Biochemist: Which surface does this antibody Fv cover on its target, a DUF3630 family protein from Alteromonadales?

The target is: MQQINKVDLENNNLLLITFKQMWDQDDISDLSELIFSQFDGARIIEAVTGADRQYYRFNYHNEYLILHFESYSNACWLEPEDQQSSEKIADIGRYLQHNII

The starting design is: VH: DVQLQESGPSLVKPSQTLSLTCSVTGDSITDFFWSWIRKFPGNRLEYMGYVDFDGITRYNPSLKSRISITRDTSKNQYYLDLNSVTTEDTATYYCANGKLQYWGQGTLVTVSA VL: DIVLTQSPATLSVTPGNSVSLSCRASQSVRFLLHWYQQKSHESPRLLIKYATTSMSGIPSRFRGRGRGTRFRLSINSVETEDFGMYFCQQSKSHPSTFGGGTKLEIK

Structure prediction before any mutation:
């Protein structure tokens, strides 16, 4: 089972999420569930699958957020859907960082 | 390291409110989800609810009209209030973080006339 | 609520032998199943998270496996310190629920 390795807050508004092992497109379902299991009460609005990208738009505590996966670069990040406050992202980042162990 | 300790009365009368405190040391309570769990006689565990890092709560539906979880970030404490208790609420109560990795020692609360 | 059924209720074993504890969910919890040990007069101790991931400091003789509705906790070469209660817990669906436990005792 994959594990979250590190969570980094970039520019106050984007969380970079890395996993302990390399992953591919077939892993995204499990990776997304691992991340969403950290946010009890998150409601997925939309899930979009592209050729080498996938994202989940979701609501958490009245904020709209987007979780992205890009399999080619092995990148995963979380960002707000629009220019809404980034305080939620920073709080989520701090929470995830403390719970990775 | 995070440490948790429950405190509160060990005996509560039926129809009263059971109130417990969880004192947290070794980290700030604003960085975790914080839960209450109870263990009934006979080793049945029940997840009661949590307060998250934003102060938002979610409760087990079986308790939602009677339960309240709150926190005081300045004291690094969070609290359980369970209203209108009956003898069926007799249990050992534990505080724990949201992933149930760090647990208090537990406190037995007996509800008896 | 998702019901977790643990079996057997009691498992007697001679130290040095190996055992397997079962947890069965009433509906799929995918990999969101966790295992705890609770010894007498102690708080529960998280052993395995996400079905298969051992917590730091947990002896390698503890191994979790399973996905969906059927899960097992294996203990290879049981040691005297392993006796106590074992619980599974699901975090897939609110409210989170626990199994009824398996008591591991000396034969």
């Amino acid at each position: 089972m994959q594990q979250i390795n590190k969570v980094d807050l970039e520019n106050n508004n984007l969380l970079l999420i890395t996993f302990k092992q390399m992953w591919d497109q077939d892993d995204i379902s499990d990776l997304s569930e691992l991340i969403f299991s950290q946010f009890d009460g998150a409601r997925i609005i939309e899930a979009v699958t592209g050729a080498d990208r996938q994202y989940y738009r979701f609501n958490y505590h009245n904020e709209y957020l987007i979780l992205h996966f890009e399999s080619y670069s092995n990148a995963c990040w979380l960002e707000p859907e629009d220019q809404q406050s980034s305080e939620k992202i920073a709080d989520i980042g701090r929470y995830l960082q403390h719970n990775i162990i | 390291d995070v440490q948790l300790q429950e405190s509160g009365p060990s005996l509560v009368k039926p129809s009263q409110t059971l109130s417990l405190t969880c004192s947290v040391t070794g980290d700030s309570i604003t960085d975790f989800f914080w839960s209450w769990i109870r263990k009934f006689p006979g080793n049945r565990l029940e997840y009661m609810g949590y307060v998250d890092f934003d102060g938002i709560t979610r409760y087990n539906p079986s308790l939602k009209s009677r339960i309240s979880i709150t926190r005081d970030t300045s004291k690094n404490q969070y609290y359980l209030d369970l209203n209108s208790v009956t003898t069926e609420d007799t249990a050992t109560y534990y505080c724990a973080n949201g992933k149930l990795q760090y647990w208090g020692q537990g406190t037995l609360v007996t509800v008896s006339a | 609520d998702i019901v977790l059924t643990q079996s057997p209720a009691t498992l007697s074993v001679t130290p040095g032998n190996s055992v397997s504890l079962s947890c069965r969910a009433s509906q799929s919890v995918r990999f969101l199943l966790h295992w705890y040990q609770q010894k007498s007069h102690e708080s529960p101790r998280l052993l395995i998270k996400y079905a298969t991931t051992s917590m730091s400091g947990i002896p390698s003789r503890f191994r979790g496996r399973g996905r969906g509705t059927r899960f097992r906790l294996s203990i290879n070469s049981v040691e005297t310190e392993d006796f106590g209660m074992y619980f599974c817990q699901q975090s897939k669906s609110h409210p989170s629920t626990f199994g009824g436990g398996t008591k591991l005792e000396i034969k």

Structural biologist: It covers a largely helical face and neighbouring loops, with an acidic patch under the light chain and aromatic side chains under the heavy. All structures and outcomes here are computed, not measured. Numbering runs sequentially along each chain, without an antibody scheme.

Biochemist: What does valine in place of light Thr53 do to binding?

Structural biologist: Predicted binding is essentially unchanged, so the starting design remains the parent. Replacing a hydroxyl with a methyl shifts this CDR-L2 contact from target Gln3 to Met1, apparently an even trade.

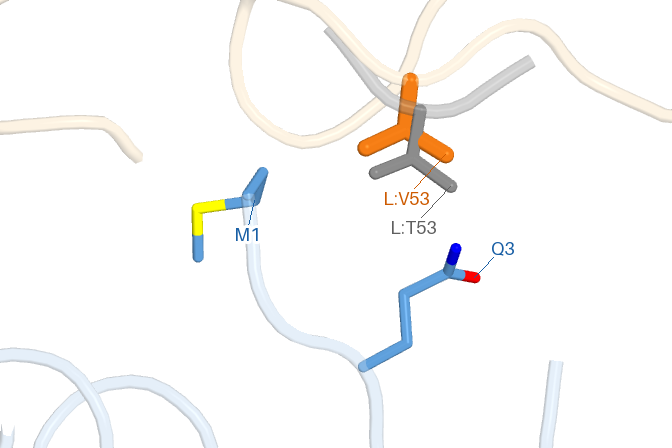
Valine in place of light Thr53, with the old side chain gray, the new orange, and target Met1 and Gln3 blue. Dashes in these pictures mark polar contacts in a single prediction; a bond that most other predictions lack is treated as absent in the text.

Biochemist: Up, down or flat: where does binding go with asparagine in place of light Phe31?

Structural biologist: Sharply down, in the prediction. The CDR-L1 ring lies against target Met1, Asp30, Glu33 and Leu34. A small polar amide probably cannot cover that surface, and the variant has no reliable placement.

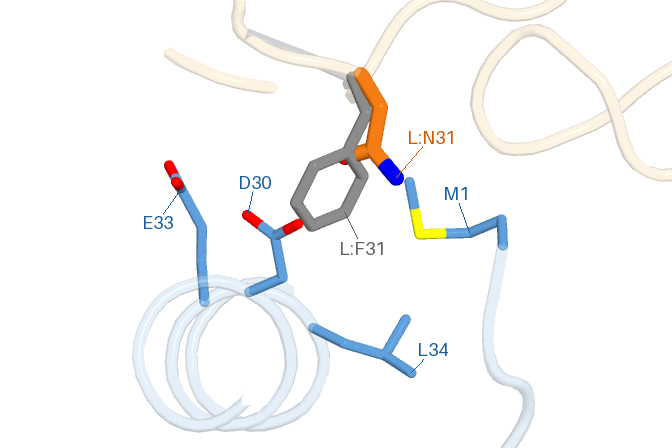
Asparagine in place of light Phe31, overlaid on the parent's pose beside target Met1, Asp30, Glu33 and Leu34.

Biochemist: Which way does affinity move with asparagine in place of light Tyr50?

Structural biologist: Predicted affinity stays about level, and the parent is kept. This CDR-L2 tyrosine rests on target Leu34 and hydrogen-bonds to Gln38, whereas asparagine only grazes Met1 and Leu34. The tyrosine's contacts seem dispensable here.

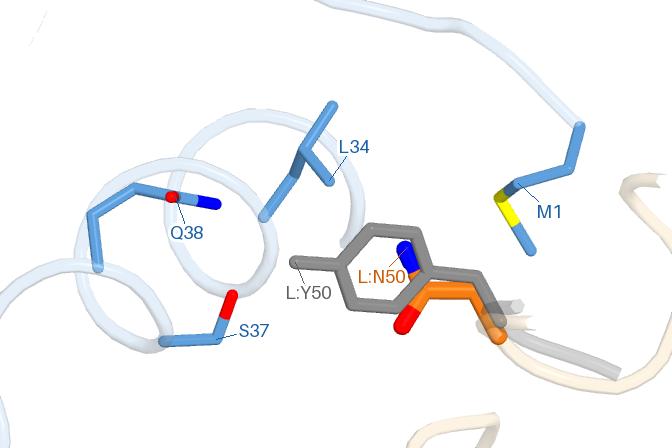
Asparagine in place of light Tyr50, near target Met1, Leu34 and Gln38.

Biochemist: Take histidine in place of heavy Phe33, with tyrosine, glutamine and histidine in place of light Arg30, Phe31 and Tyr50. Is affinity lost or gained?

Structural biologist: Much is predicted to be lost, and the binder docks differently. Heavy position 33 leaves target Tyr95 for Gln84, Ser85 and Ser86. Light position 30 trades salt bridges to target Asp30 and Glu33 for contact with Glu81, while the other two end up near target Tyr64. No single mutation can be blamed.

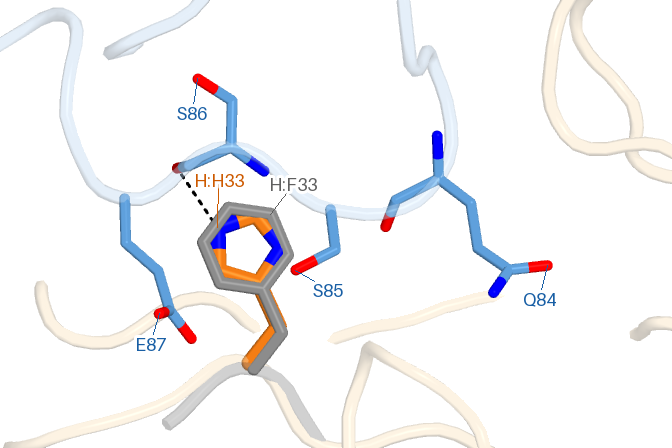
Histidine in place of heavy Phe33, with the parent overlaid on the variant's pose near target Gln84, Ser85 and Ser86.

Biochemist: With tryptophan in place of light Leu32, is the complex more or less stable?

Structural biologist: Far less stable, as modelled. This CDR-L1 leucine fits against target Glu33 and Ser37. The indole may be too bulky there, and no convincing complex emerges.

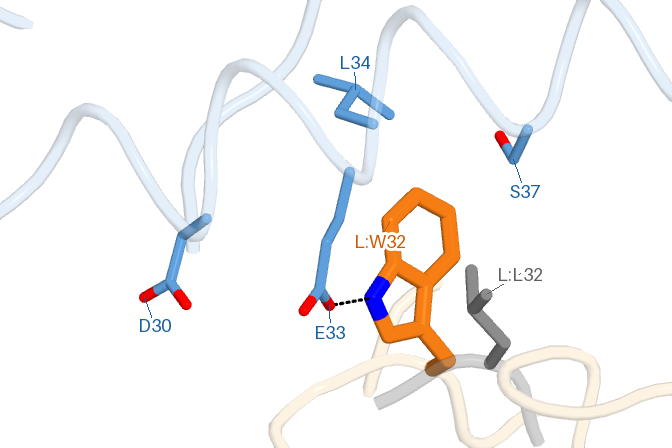
Tryptophan in place of light Leu32, near target Glu33 and Ser37.

Biochemist: Would I welcome or regret histidine, arginine, valine and tyrosine in place of heavy Asp31, Phe33, Phe53 and Ile56?

Structural biologist: Probably regret them, as predicted binding worsens. Heavy His31 loses the salt bridge to target Arg94 but adds a backbone hydrogen bond to Asn99, and heavy Arg33 adds a hydrogen bond to target Tyr60. Heavy Tyr56 still meets target His61. Valine keeps target Tyr95 but gives up Tyr60, Asp91 and Ile92, so lost packing may contribute.

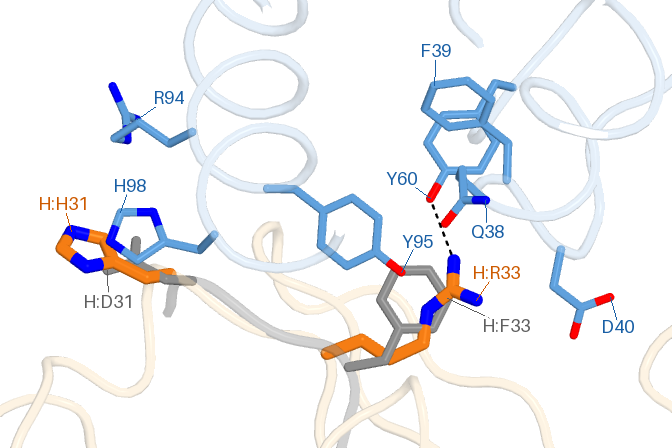
Histidine and arginine in place of heavy Asp31 and Phe33, near target Tyr60, Arg94, Tyr95 and His98.

Biochemist: What consequence does asparagine in place of heavy Asp31 have?

Structural biologist: Predicted binding becomes stronger, and this variant becomes the parent. The CDR-H1 residue keeps its hydrogen bond and packing with target His98, loses the Arg94 salt bridge, and gains a backbone hydrogen bond to Asn99. Heavy Asp52 also settles against target His61. The neutral amide may let the loop sit better.

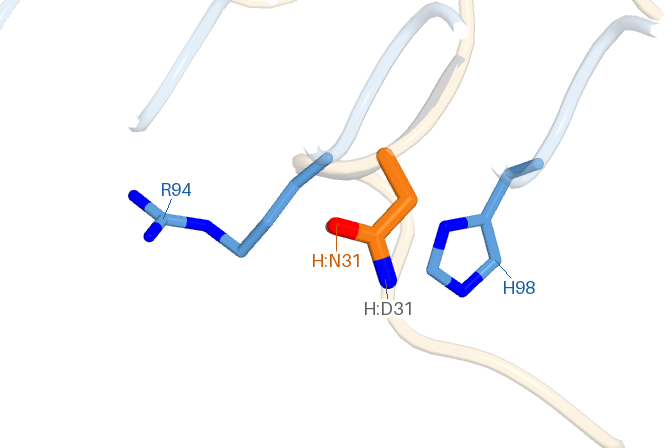
Asparagine in place of heavy Asp31, near target Arg94 and His98.

Biochemist: Up, down or flat for aspartate in place of heavy Asn31, with phenylalanine, serine and leucine in place of light Leu32, Thr52 and Thr53?

Structural biologist: Computed binding is far down, with no dependable docking. The parent's two threonines lie by target Met1 and Gln3. Undoing the favorable asparagine while putting a ring beside target Glu33 and Ser37 could be responsible, but the effects are entangled.

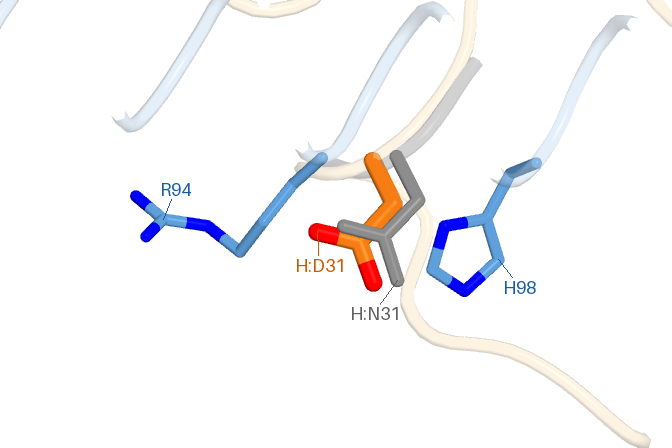
Aspartate in place of heavy Asn31, overlaid on the parent's pose beside target Arg94 and His98.

Biochemist: Where does affinity move with glutamate and valine in place of heavy Tyr50 and Ile56, plus isoleucine and tryptophan in place of light Phe31 and Tyr50?

Structural biologist: Steeply downward, by prediction, leaving the binder's position uncertain. Heavy Tyr50 hydrogen-bonds to target Asp40 in the parent, so glutamate might be repelled there. The light Phe31 ring is also gone.

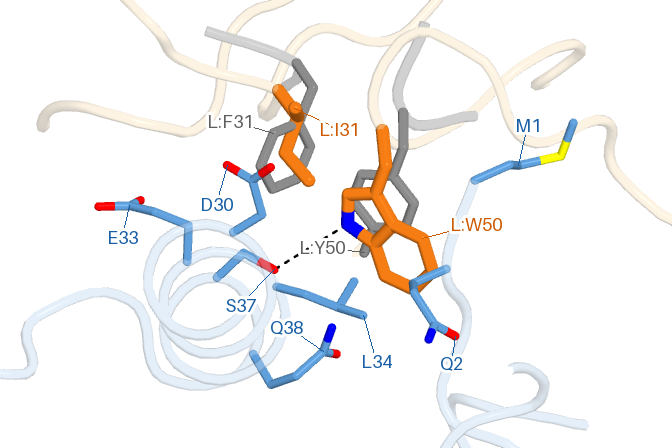
Tryptophan and isoleucine in place of light Tyr50 and Phe31, near target Met1, Glu33, Leu34 and Gln38.

Biochemist: Is affinity lost or gained with glutamate, leucine and threonine in place of heavy Asp27, Asp52 and Asp54, plus tyrosine in place of light Phe31?

Structural biologist: A large loss is expected, and no trustworthy arrangement appears. In the parent, those aspartates hydrogen-bond to target His98, Tyr60 and His61 and pair with Lys88. Disrupting that network may matter, as may the ring's added hydroxyl.

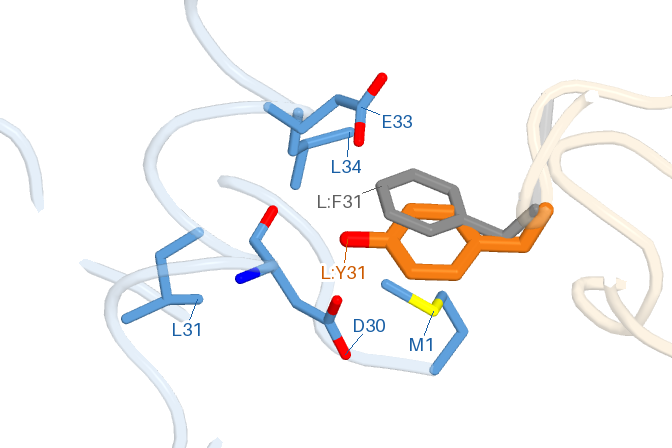
Tyrosine in place of light Phe31, overlaid on the parent's pose beside target Met1, Asp30, Glu33 and Leu34.

Biochemist: On this parent, does valine in place of light Thr53 make the complex more or less stable?

Structural biologist: About equally stable, as modelled, so it isn't carried forward. Valine keeps target Gln3 and adds Met1, without evident benefit.

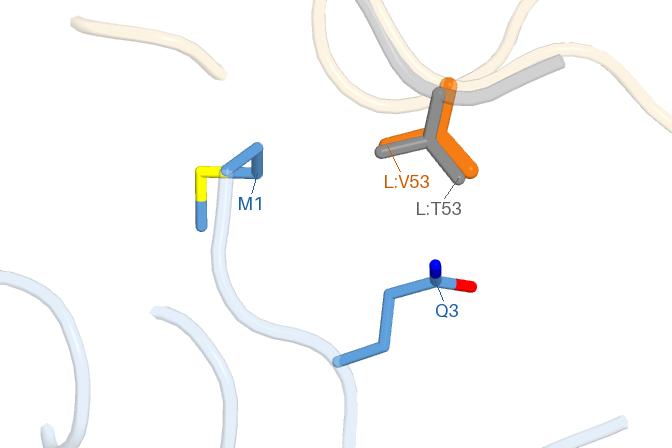
Valine in place of light Thr53, near target Met1 and Gln3.

Biochemist: Would I welcome or regret tyrosine, valine and asparagine in place of heavy Phe53, Ile56 and Lys99, plus isoleucine in place of light Thr53?

Structural biologist: Welcome them, as predicted binding improves, and all four enter the parent. In CDR-H2, tyrosine keeps a ring against target Tyr60, Ile92 and Tyr95, and valine still meets His61. In CDR-H3, asparagine gives up lysine's hydrogen bonds to target Gln38 and Asn99. Isoleucine reaches target Met1 as well as Gln3, and light Lys49 and Tyr50 gain contact with target Ile101. Added nonpolar packing may outweigh the lost bonds, but the credit belongs to the set.

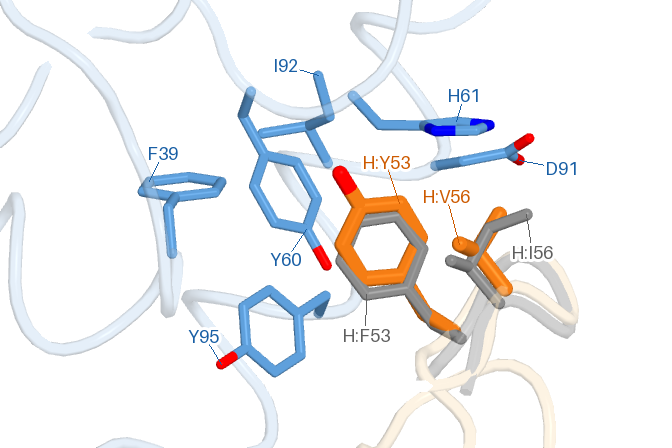
Tyrosine and valine in place of heavy Phe53 and Ile56, near target Tyr60, His61, Ile92 and Tyr95.

Biochemist: What follows from alanine in place of heavy Asp54, with phenylalanine, leucine and phenylalanine in place of light Arg30, Phe31 and Tyr50?

Structural biologist: Predicted binding becomes much weaker, without a settled orientation. These nonpolar side chains cannot reproduce the parent's salt bridges to target Lys88, Asp30 and Glu33, which plausibly adds to the cost of replacing light Phe31.

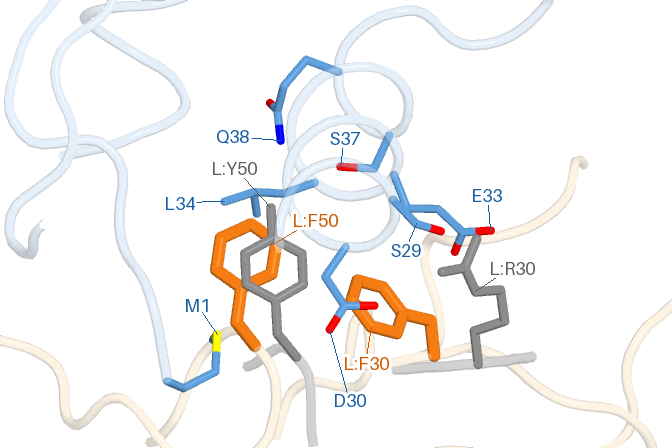
Phenylalanines in place of light Tyr50 and Arg30, near target Asp30, Glu33, Leu34 and Gln38.

Biochemist: Up, down or flat for leucine in place of heavy Phe33?

Structural biologist: Far down, in the prediction. The CDR-H1 ring presses on target Tyr95, which leucine hardly reaches, and heavy Tyr53 loses target Ile92. Aromatic packing seems to matter more than the hydrogen bonds gained at target His61.

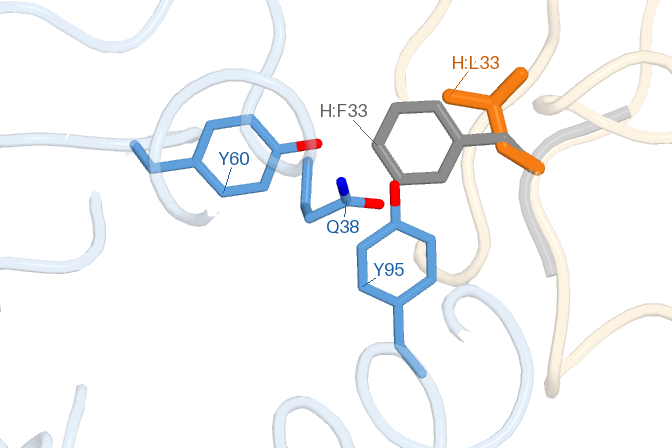
Leucine in place of heavy Phe33, near target Gln38, Tyr60 and Tyr95.

Biochemist: Which direction does affinity take with leucine in place of heavy Asn97?

Structural biologist: Computed affinity falls steeply. This CDR-H3 asparagine only brushes target Asn99, and leucine makes no lasting contact, so direct interactions explain little. Heavy Asn31 and Phe32 lose contacts with target Asn99, and light Lys49 with target Ile101, suggesting a role in supporting the loops.

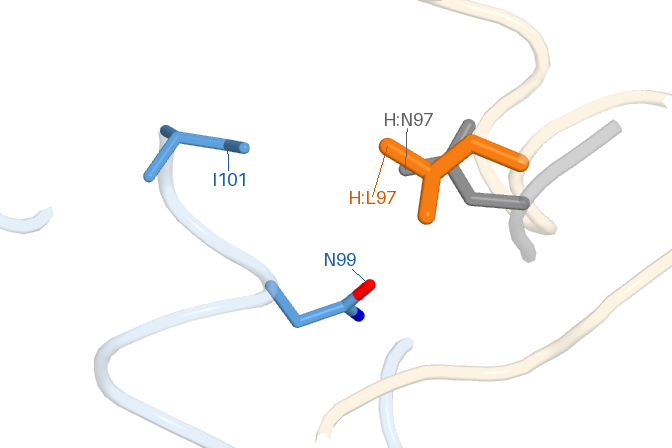
Leucine in place of heavy Asn97, near target Asn99 and Ile101.

Biochemist: Is affinity lost or gained with methionine and tyrosine in place of heavy Asp54 and Arg58, plus aspartate and glutamate in place of light Arg30 and Leu32?

Structural biologist: The predicted loss is large, with no credible binding mode. The parent's salt bridges from these positions to target Lys88, Asp40, Asp30 and Glu33 cannot form, and the acidic patch probably repels the two new carboxylates.

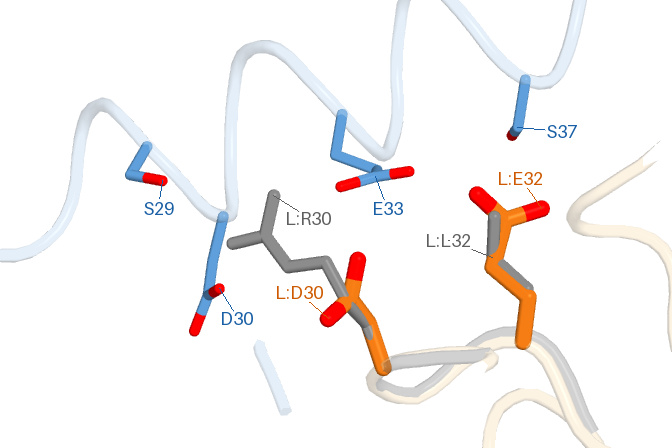
Aspartate and glutamate in place of light Arg30 and Leu32, overlaid on the parent's pose beside target Asp30, Glu33 and Ser37.

Biochemist: With proline in place of heavy Asn99, is the complex more or less stable?

Structural biologist: Much less stable, by prediction, and its geometry is unresolved. The asparagine merely skims target Asn99 and Ile101, so contacts don't explain this. Proline may distort the CDR-H3 backbone.

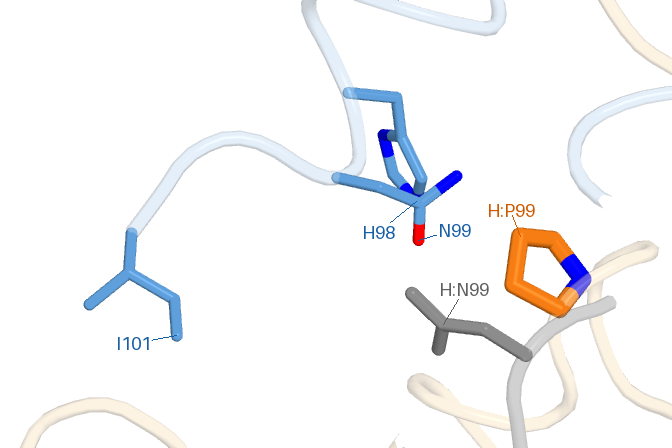
Proline in place of heavy Asn99, near target His98, Asn99 and Ile101.

Biochemist: Would I welcome or regret valine, glycine and aspartate in place of heavy Asn31, Asn97 and Asn99, plus isoleucine in place of light Tyr50?

Structural biologist: Probably regret them, as modelled binding is far worse and the binder cannot be placed reliably. In the parent, the asparagines lie by target His98, Asn99 and Ile101, and the tyrosine meets Leu34, Gln38 and Ile101. Glycine might loosen CDR-H3, but the causes are inseparable.

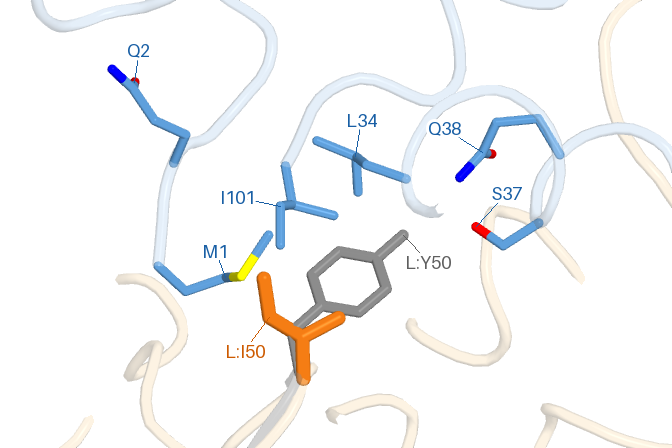
Isoleucine in place of light Tyr50, overlaid on the parent's pose beside target Leu34, Gln38 and Ile101.

Biochemist: Which design comes out best?

Structural biologist: The one carrying heavy Asn31, Tyr53, Val56 and Asn99 with light Ile53. Its predicted binding is far better than the starting design's, and its interface is modelled with confidence.

Its sequence is: VH: DVQLQESGPSLVKPSQTLSLTCSVTGDSITNFFWSWIRKFPGNRLEYMGYVDYDGVTRYNPSLKSRISITRDTSKNQYYLDLNSVTTEDTATYYCANGNLQYWGQGTLVTVSA VL: DIVLTQSPATLSVTPGNSVSLSCRASQSVRFLLHWYQQKSHESPRLLIKYATISMSGIPSRFRGRGRGTRFRLSINSVETEDFGMYFCQQSKSHPSTFGGGTKLEIK

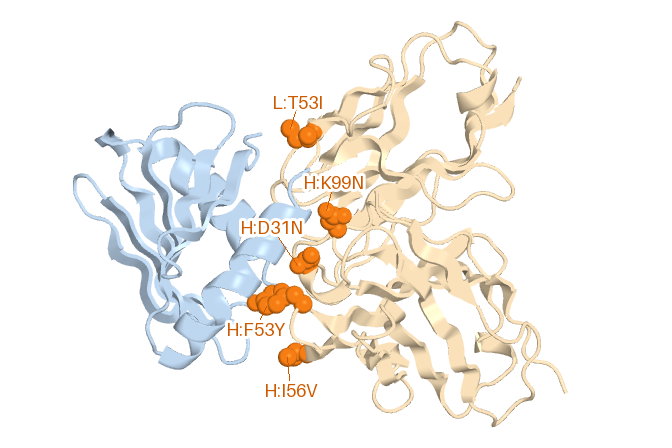
The final complex, with the target pale blue, the binder pale orange and side chains that differ from the start as orange spheres.

Biochemist: What does this target want from a binder?

Structural biologist: The predictions favor aromatic rings at heavy 33, against target Tyr95, and light 31, against target Met1 and Leu34, with a moderately sized leucine at light 32. They also favor asparagine at heavy 31 and 97. Single mutations support each of these.

With less direct evidence, they favor a ring at heavy 53 and complementary charges: light Arg30, Arg67 and Lys92 facing target Asp30 and Glu33, heavy Arg58 facing target Asp40, and heavy Asp54 facing target Lys88. Light 50 and 53 tolerate some change. The predictions argue against shrinking the key rings, crowding light 32, putting acids opposite the acidic patch, or introducing leucine at heavy 97 or proline at heavy 99.